Researcher: An arginine projects from a helix of our target, muconolactone delta-isomerase from Actinomycetes, and meets both an acidic and a basic side chain of a nanobody binder.

The target sequence is: MREFLVQITTTVPEGTAQEEVDRRRADEAVRARELAATGNLARLWRPVGESRSIGVWRAADEAELREKVLGTLPLSPWMSFDVTALDPHPNDPGPAKG

The starting nanobody is: EVQLVESGGGVVQPGRSLRLSCAASGFSLSYGASSWVRQAPGKGLEWIGDIRLWGRAYYNPSLKSLVTISRDDSTNTLYLQMNSLRAEDTAIYYCAKMFFWAKGNITLWGKGTLVTVSS

Predicted complex (target, then binder):
């Protein structure tokens, strides 16, 4: 699988019932754990003081990432995705061991 | 060629039920977000609900008790079941599919099917 840097901005439409927002957020947490288990979601952060997310995601290509991975998120109708495909860097130290 | 075609509209008496279909061709409904939206005469668009792969459907809270959205992957068809129909449910009903393309999100709309609730 190829790796992608993905920035996600979520904009909840004006007038959306809080109950619906809460249900989608709860389902989002479940879906994210599923995607981590399949290897599609590797890392996820928030910038300090911001609500958007930045993460490392994996898929065969960007089209699959957008439609079969990111598009399955419960909040996806309210999201925009900024995607950068990544290649390995020769100076990458690799995963940290505990 | 990609398209969405709604069917099942017509004239129906108040209190009755009606099931609308939306057949997709040229792409799979299973991925991304698929939705139902309606427009009553002289009104704006009203979101009914949406559904996606491996997840539950989400509904407009004011309609939740009256509607059910489902999908049949073997026929690539989206359904809207409506119960206890009222005159205020008279509208053109559209299905829509959101694509998450690199150039920006794109929504494909069907042509719509008219439902008239009248005695």
């Amino acid at each position: 699988m190829r790796e992608f840097l993905v920035q996600i901005t979520t904009t909840v439409p004006e007038g959306t019932a809080q109950e619906e927002v809460d249900r989608r957020r709860a389902d989002e947490a479940v879906r994210a754990r599923e995607l981590a288990a399949t290897g599609n979601l590797a890392r996820l952060w928030r910038p300090v003081g911001e609500s958007r997310s930045i993460g490392v995601w994996r898929a065969a290509d960007e089209a699959e990432l957008r439609e079969k991975v990111l598009g399955t998120l419960p909040l996806s109708p309210w999201m925009s995705f900024d995607v950068t495909a990544l290649d390995p860097h020769p100076n990458d130290p690799g995963p940290a061991k505990g | 060629e990609v398209q969405l075609v709604e069917s099942g509209g017509g004239v129906v008496q108040p209190g009755r039920s009606l099931r609308l279909s939306c057949a997709a061709s040229g792409f799979s409904l299973s991925y991304g977000a698929s939705s139902w939206v309606r427009q009553a005469p002289g009104k704006g668009l009203e979101w009914i609900g949406d559904i996606r792969l491996w997840g539950r459907a989400y509904y407009n809270p004011s309609l939740k008790s009256l509607v059910t959205i489902s999908r049949d992957d073997s026929t690539n068809t989206l359904y809207l079941q409506m119960n206890s129909l009222r005159a205020e449910d008279t509208a053109i009903y559209y299905c829509a599919k959101m694509f998450f393309w690199a150039k920006g999100n794109i929504t494909l709309w069907g042509k719509g099917t008219l439902v008239t609730v009248s005695s």

How do the two fit together?

Modeller: Every structure and effect here is a prediction, and none rests on a binding measurement. Numbering runs sequentially along each chain, without an antibody scheme. That arginine is the target's R24, which forms a salt bridge with D50 in the binder's CDR2 and lies close to the binder's R52. Beside them, binder Y58 rests against target R24 and P74. In CDR1, Y31 leans on target K68, while in CDR3, F100 settles among target R66, G71, S76 and F81.

Researcher: What does the CDR3 swap F100->I do?

Modeller: It is predicted to diminish binding. Besides its packing, the phenylalanine makes a backbone hydrogen bond to target E67. The isoleucine mutant cannot be placed reliably, so its contacts are unknown, but a shorter, branched chain probably covers less of this surface than a flat ring. The start remains the running best.

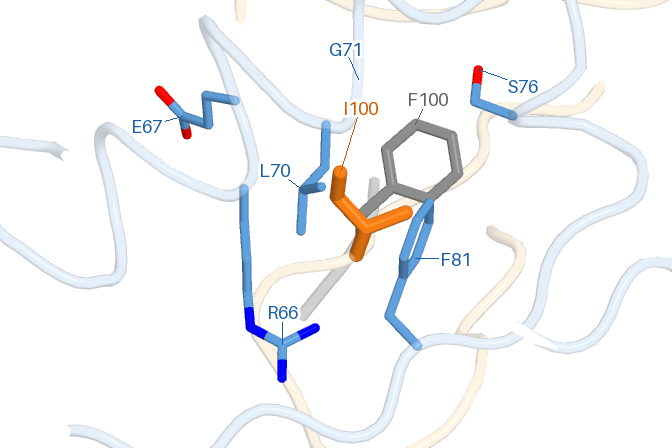
F100->I, with the old side chain in gray, the new one in orange, and target residues including R66, G71, S76 and F81 in blue. The close-ups each come from a single predicted structure, whose polar contacts are dashed; the text goes by what most predictions agree on, which may be fewer bonds.

Researcher: And Y31->T/G32->L, in CDR1?

Modeller: This mutant is predicted to bind more weakly and is set aside. Originally the tyrosine lies against target K68 and the glycine grazes target E67 and G71; afterwards the docking is uncertain. Losing the ring or crowding the glycine's space could each be responsible.

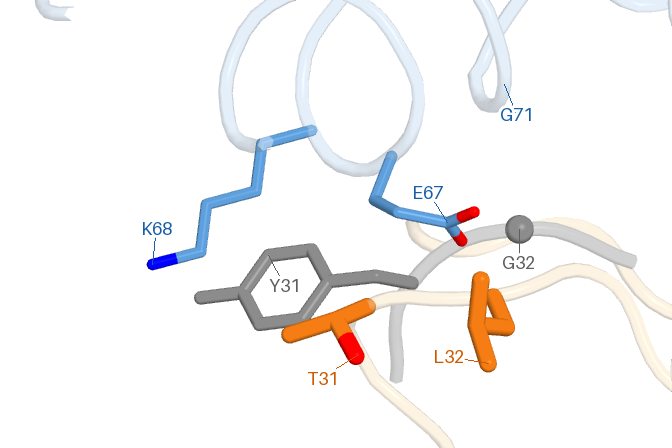
Y31->T/G32->L laid onto the earlier design's pose, beside target E67, K68 and G71.

Researcher: How does W101->T/A102->S in CDR3 fare?

Modeller: The pair is predicted to boost binding and becomes the running best. Binder position 101 keeps its backbone hydrogen bond to target R66, position 102 still skims target E62 and R66, and binder F100 stops packing against R66. These contacts don't explain the gain. Small polar residues may suit this charged edge, though neither swap can take the credit alone.

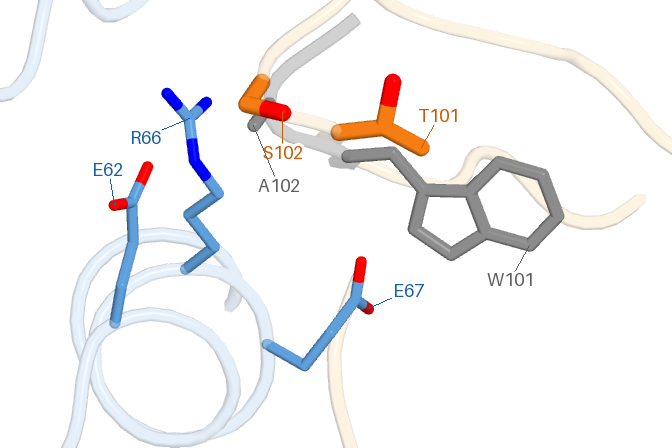
W101->T/A102->S near target E62, R66 and E67.

Researcher: What about R52->M in CDR2?

Modeller: The mutant is predicted to bind far more tightly. The binder's arginine lay against target T72 and P74, but brought its positive charge close to target R24. Methionine keeps that packing and also reaches target P77. The likely benefit is a long, flexible chain that fills the space without repulsion. Binder R56 also loses its like-charge approach to target R23, while a backbone hydrogen bond between binder G32 and target E67 disappears. M52 is carried forward.

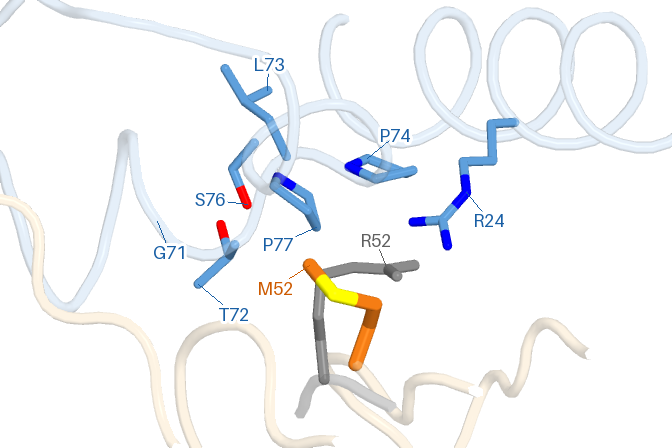
R52->M among target R24, T72, P74 and P77.

Researcher: What happens with M98->R in CDR3?

Modeller: Predicted binding is essentially unchanged, so M98 stays. Both side chains rest on target P77, suggesting that arginine's hydrocarbon stem can stand in for methionine. Binder W54 loses contact with target E34 at no evident net cost.

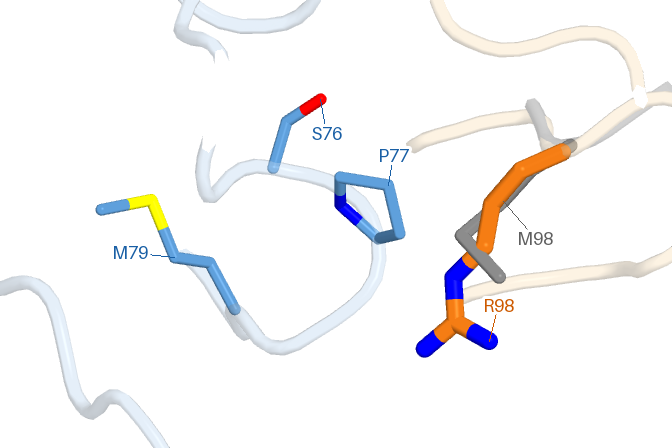
M98->R beside target S76, P77 and M79.

Researcher: And L53->F, in CDR2?

Modeller: That swap is predicted to diminish binding greatly, and leucine is retained. Either residue contacts target R31 and T72, but the surroundings shift. Binder A33 leaves target P77, binder W54 leaves target E34, and binder R56 again nears the like charge of target R23, although binder F100 regains target R66. The larger ring may push the nanobody into a poorer seating.

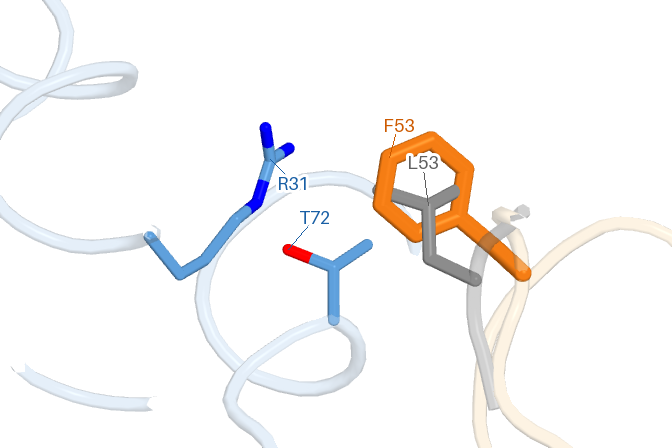
L53->F next to target R31 and T72.

Researcher: Further along CDR2, what does A57->T do?

Modeller: It is predicted to boost binding, and T57 joins the running best. Alanine has no consistent contact with the target, and threonine only brushes target R23, which hardly explains the gain. A beta-branched residue might steady the stretch between binder R56 and Y58, both of which engage the target.

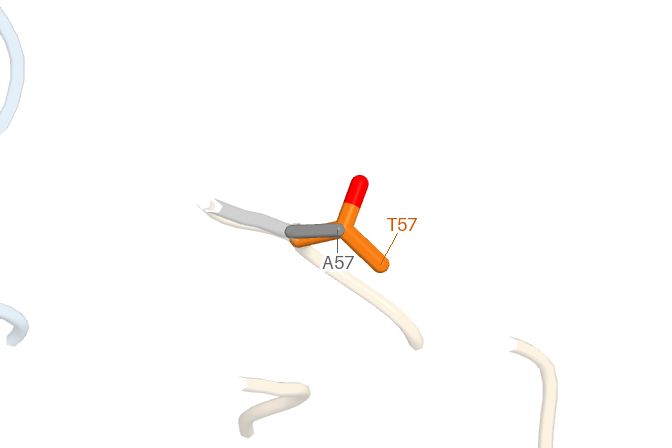
A57->T, with no target residue close enough to be drawn.

Researcher: What about T57->R at the same position?

Modeller: With arginine, the nanobody is predicted to bind more weakly, so threonine stays. Both make only glancing contact with target R23. Another positive charge near that arginine could be unwelcome, but the contacts show no clear cause.

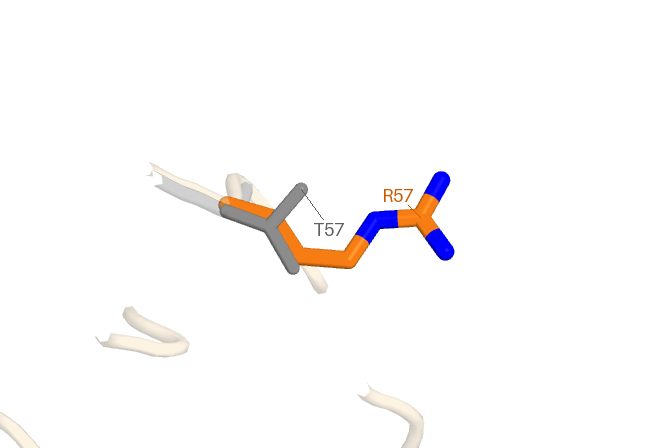
T57->R, with no target residue within drawing distance.

Researcher: Back in CDR1, how does Y31->V fare?

Modeller: Valine is predicted to diminish binding sharply and is not kept. In the running best, the tyrosine spans target E67, K68 and T72, whereas valine reaches only E67. Binder A33 also loses target P77, binder R56 no longer packs against target D27, and binder F100 shifts its backbone hydrogen bond from target R66 to E67. The broad ring probably helps seat the binder along this helix.

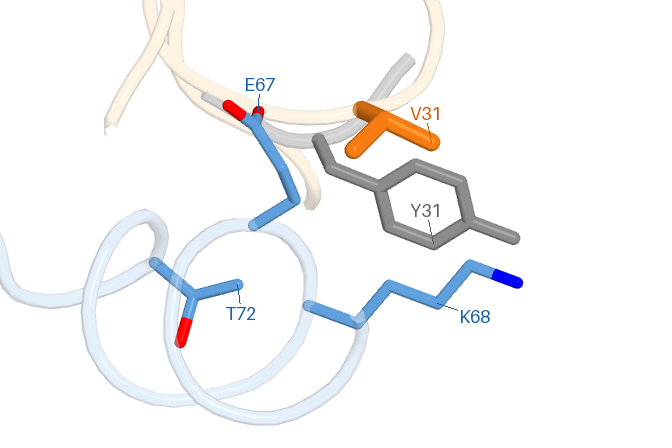
Y31->V against target E67, K68 and T72.

Researcher: What comes of M52->H/L53->H in CDR2?

Modeller: The double mutant is predicted to bind far more weakly, leaving the running best as it is. Binder H52 hydrogen-bonds to target R24 and touches P74 and P77, but gives up methionine's contact with target T72. Binder H53 still meets T72, while binder F100 loses its backbone bond to target R66. Rigid polar rings may fit here less well than aliphatic chains, even with a new hydrogen bond, but the two swaps cannot be separated.

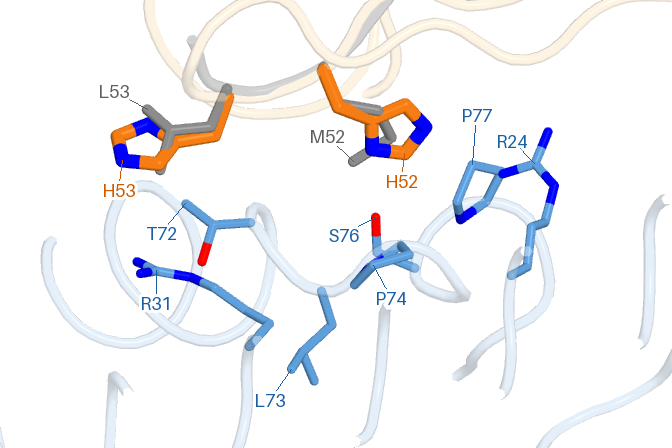
M52->H/L53->H among target R24, R31, T72, P74 and P77.

Researcher: And D50->Y, at the start of CDR2?

Modeller: This swap is predicted to diminish binding, so D50 remains. Tyrosine replaces the salt bridge to target R24 with a hydrogen bond and packing, and adds contact with target P77 and a hydrogen bond to the backbone of target P74. Meanwhile, the binder's framework residues W47 and P61 part from target E20 and A17. The new contacts apparently cannot repay the lost charge pairing and framework support.

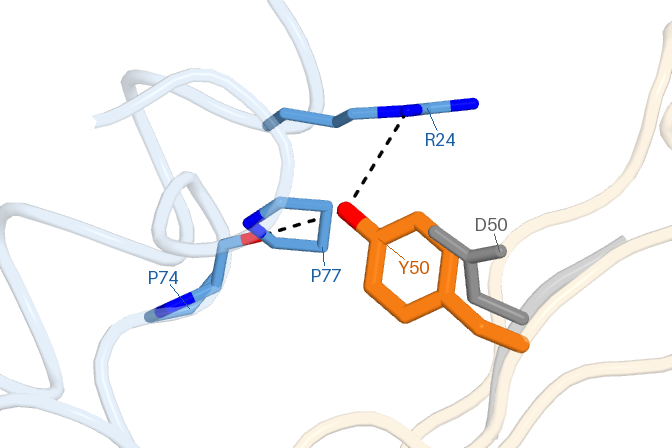
D50->Y beside target R24, P74 and P77.

Researcher: What does Y58->I do in that loop?

Modeller: The result is predicted to bind much more weakly and is dropped. Tyrosine lies across target R23, R24, D27 and P74 and hydrogen-bonds to D27. No dependable arrangement emerges for the mutant. Isoleucine has neither a flat face to lay against arginines nor a hydroxyl for the aspartate, which plausibly accounts for the loss.

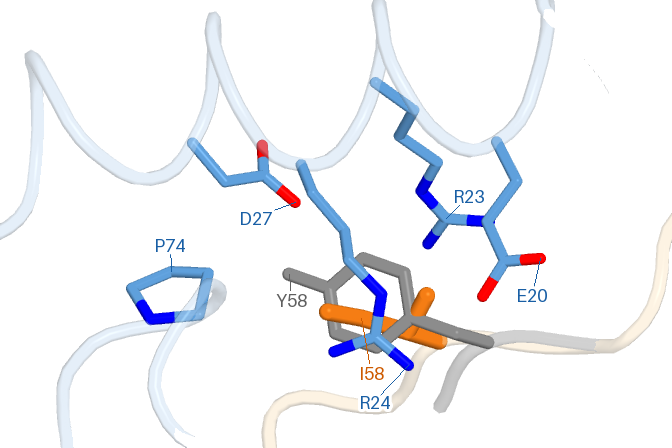
Y58->I with target R23, R24, D27 and P74.

Researcher: How about D50->S?

Modeller: Serine is predicted to diminish binding severely, and aspartate stays. The salt bridge to target R24 dwindles to a faint touch, and binder A33 loses target P77, although binder W54 picks up target R31. Both neutral replacements fall short, which points to the charge. Serine may fare worse than tyrosine because it offers little packing in return.

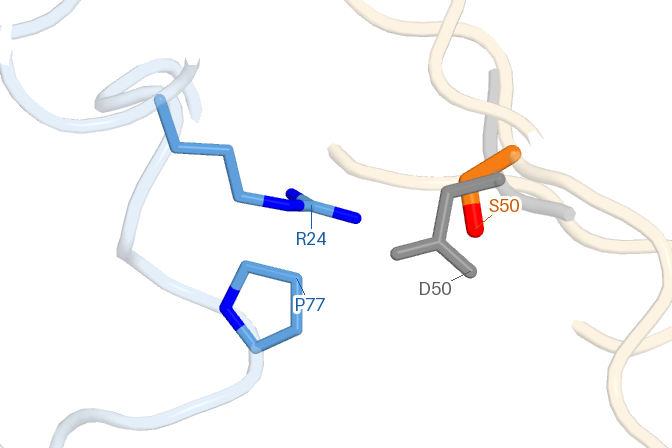
D50->S near target R24 and P77.

Researcher: And T57->Y, also in CDR2?

Modeller: This mutant is predicted to bind more weakly, so T57 is kept. Tyrosine, like threonine, merely grazes target R23. Elsewhere, target E67 gains a salt bridge with binder K97 and loses contact with binder Y31. The cause is unclear, but together with the arginine result it suggests that a compact residue suits this position.

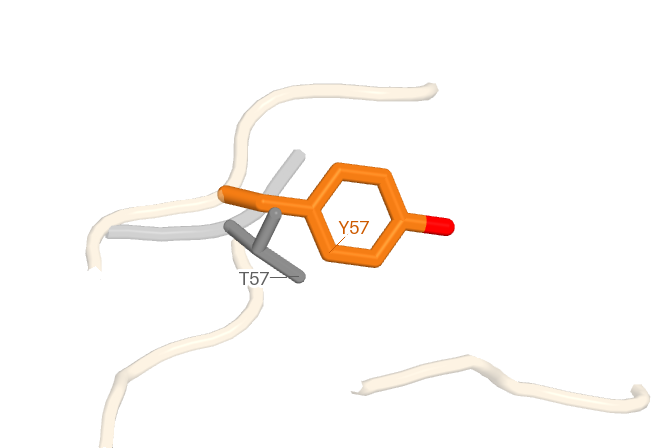
T57->Y, with no target residue near enough to appear.

Researcher: What is the effect of Y31->I in CDR1?

Modeller: It is predicted to diminish binding greatly, and the tyrosine stays. Isoleucine holds target E67 and K68 but misses T72. As with valine, binder A33 comes away from target P77, and binder F100 packs against target R66 while losing its backbone bond there. Hydrophobicity alone seems insufficient without the ring's reach.

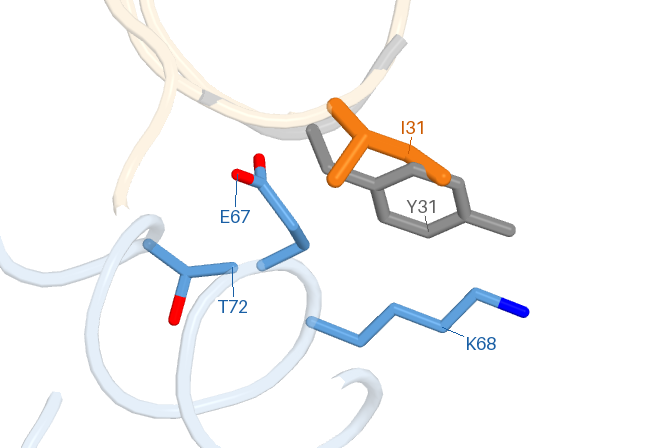
Y31->I alongside target E67, K68 and T72.

Researcher: In CDR3, what about T101->Q?

Modeller: The mutant is predicted to bind about as tightly as the running best, which keeps threonine. The hydrogen bond to target R66 comes from the binder's backbone and persists with tryptophan, threonine or glutamine, which may be why this exchange matters little.

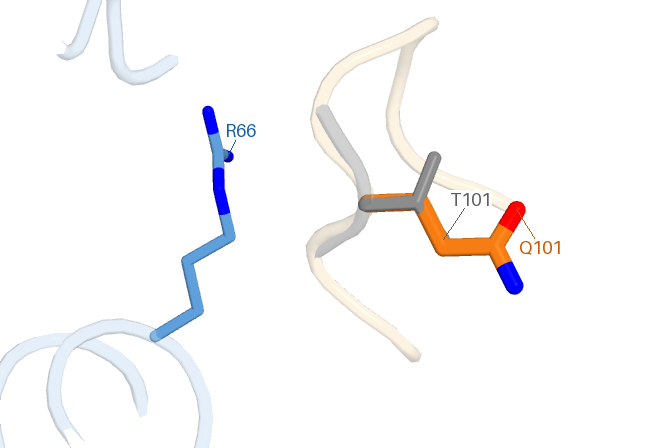
T101->Q next to target R66.

Researcher: How does F100->M/N105->L fare in the same loop?

Modeller: Together they are predicted to diminish binding steeply, and neither is adopted. In the running best, F100 nestles against target G71, S76 and F81 with a backbone bond to target R66, while binder N105 hydrogen-bonds to the backbone of target M79. The mutant's placement is unresolved. Methionine lacks the ring and leucine's side chain cannot hydrogen-bond, so either could contribute.

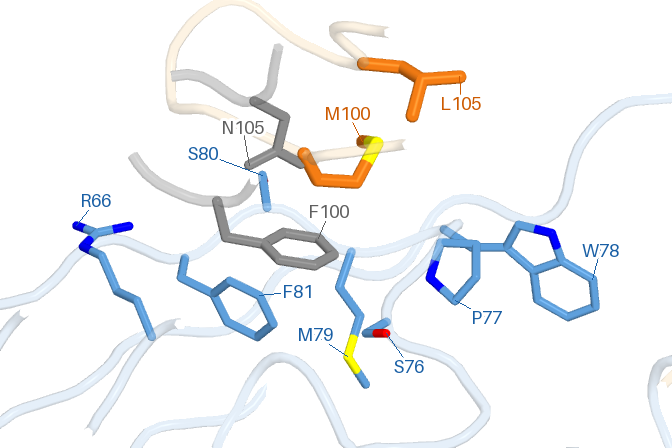
F100->M/N105->L laid onto the earlier design's pose, with target R66, S76, M79 and F81.

Researcher: And L53->E/F100->G, across CDR2 and CDR3?

Modeller: This combination is predicted to bind far more weakly and is not carried forward. It has no trustworthy docked structure, so only the old contacts can guide us. Glutamate puts a charge where leucine rested on target T72, and glycine removes the ring that met target G71, S76 and F81. Both are plausible costs, in unknown proportion.

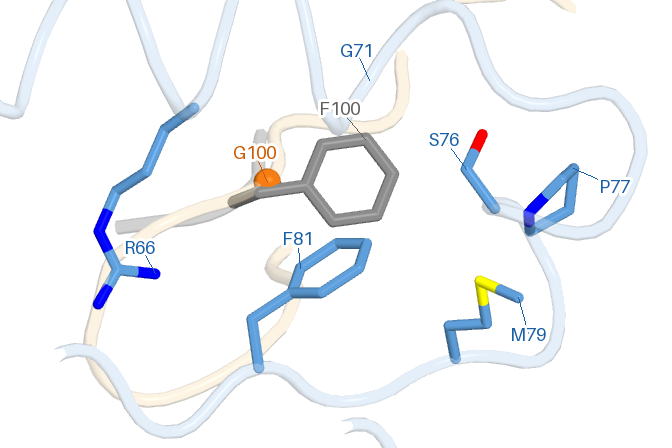
F100->G laid onto the earlier design's pose, among target R66, G71, S76 and F81.

Researcher: What does Y58->E in CDR2 do?

Modeller: Glutamate is predicted to diminish binding greatly, so Y58 stays. An acid might seem a match for target R23 and R24, but the mutant finds no convincing position on the target. It presumably loses the ring's packing and sets a negative charge beside target D27, the tyrosine's hydrogen-bond partner.

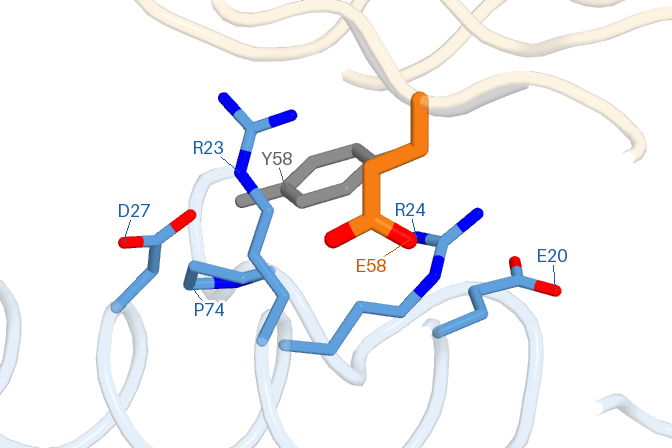
Y58->E laid onto the earlier design's pose, with target R23, R24, D27 and P74.

Researcher: Which design comes out best overall?

Modeller: The one carrying R52->M/A57->T/W101->T/A102->S. It is predicted to bind far more tightly than the start, and its interface is modelled with confidence.

Its sequence is: EVQLVESGGGVVQPGRSLRLSCAASGFSLSYGASSWVRQAPGKGLEWIGDIMLWGRTYYNPSLKSLVTISRDDSTNTLYLQMNSLRAEDTAIYYCAKMFFTSKGNITLWGKGTLVTVSS

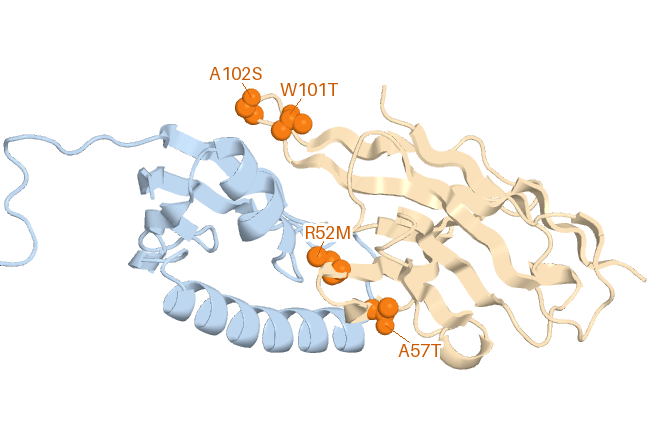
The whole final complex, with the target in pale blue, the binder in pale orange, and side chains that differ from the start as orange spheres.

Researcher: So what does this target want from a binder?

Modeller: Around target R24, the predictions favor an aspartate at binder position 50 for the salt bridge, and an uncharged, flexible methionine at 52 to cover target T72 and P74. They also favor aromatic anchors on the binder: Y31 across target E67, K68 and T72; Y58 against target R23, R24 and P74, with its hydrogen bond to D27; and F100 against target G71, S76 and F81.

Among the binder's supporting positions, leucine is preferred at 53 and threonine at 57. Threonine and serine at 101 and 102 are favored as a pair, and there is room for glutamine at 101 or arginine at 98. Binder N105 supplies a hydrogen bond to the target's backbone, though its value is never isolated.

The predictions argue against a positive charge at binder position 52, a neutral residue at 50, a bulky ring at 53, large side chains at 57, and trading any of the aromatic anchors for a smaller residue.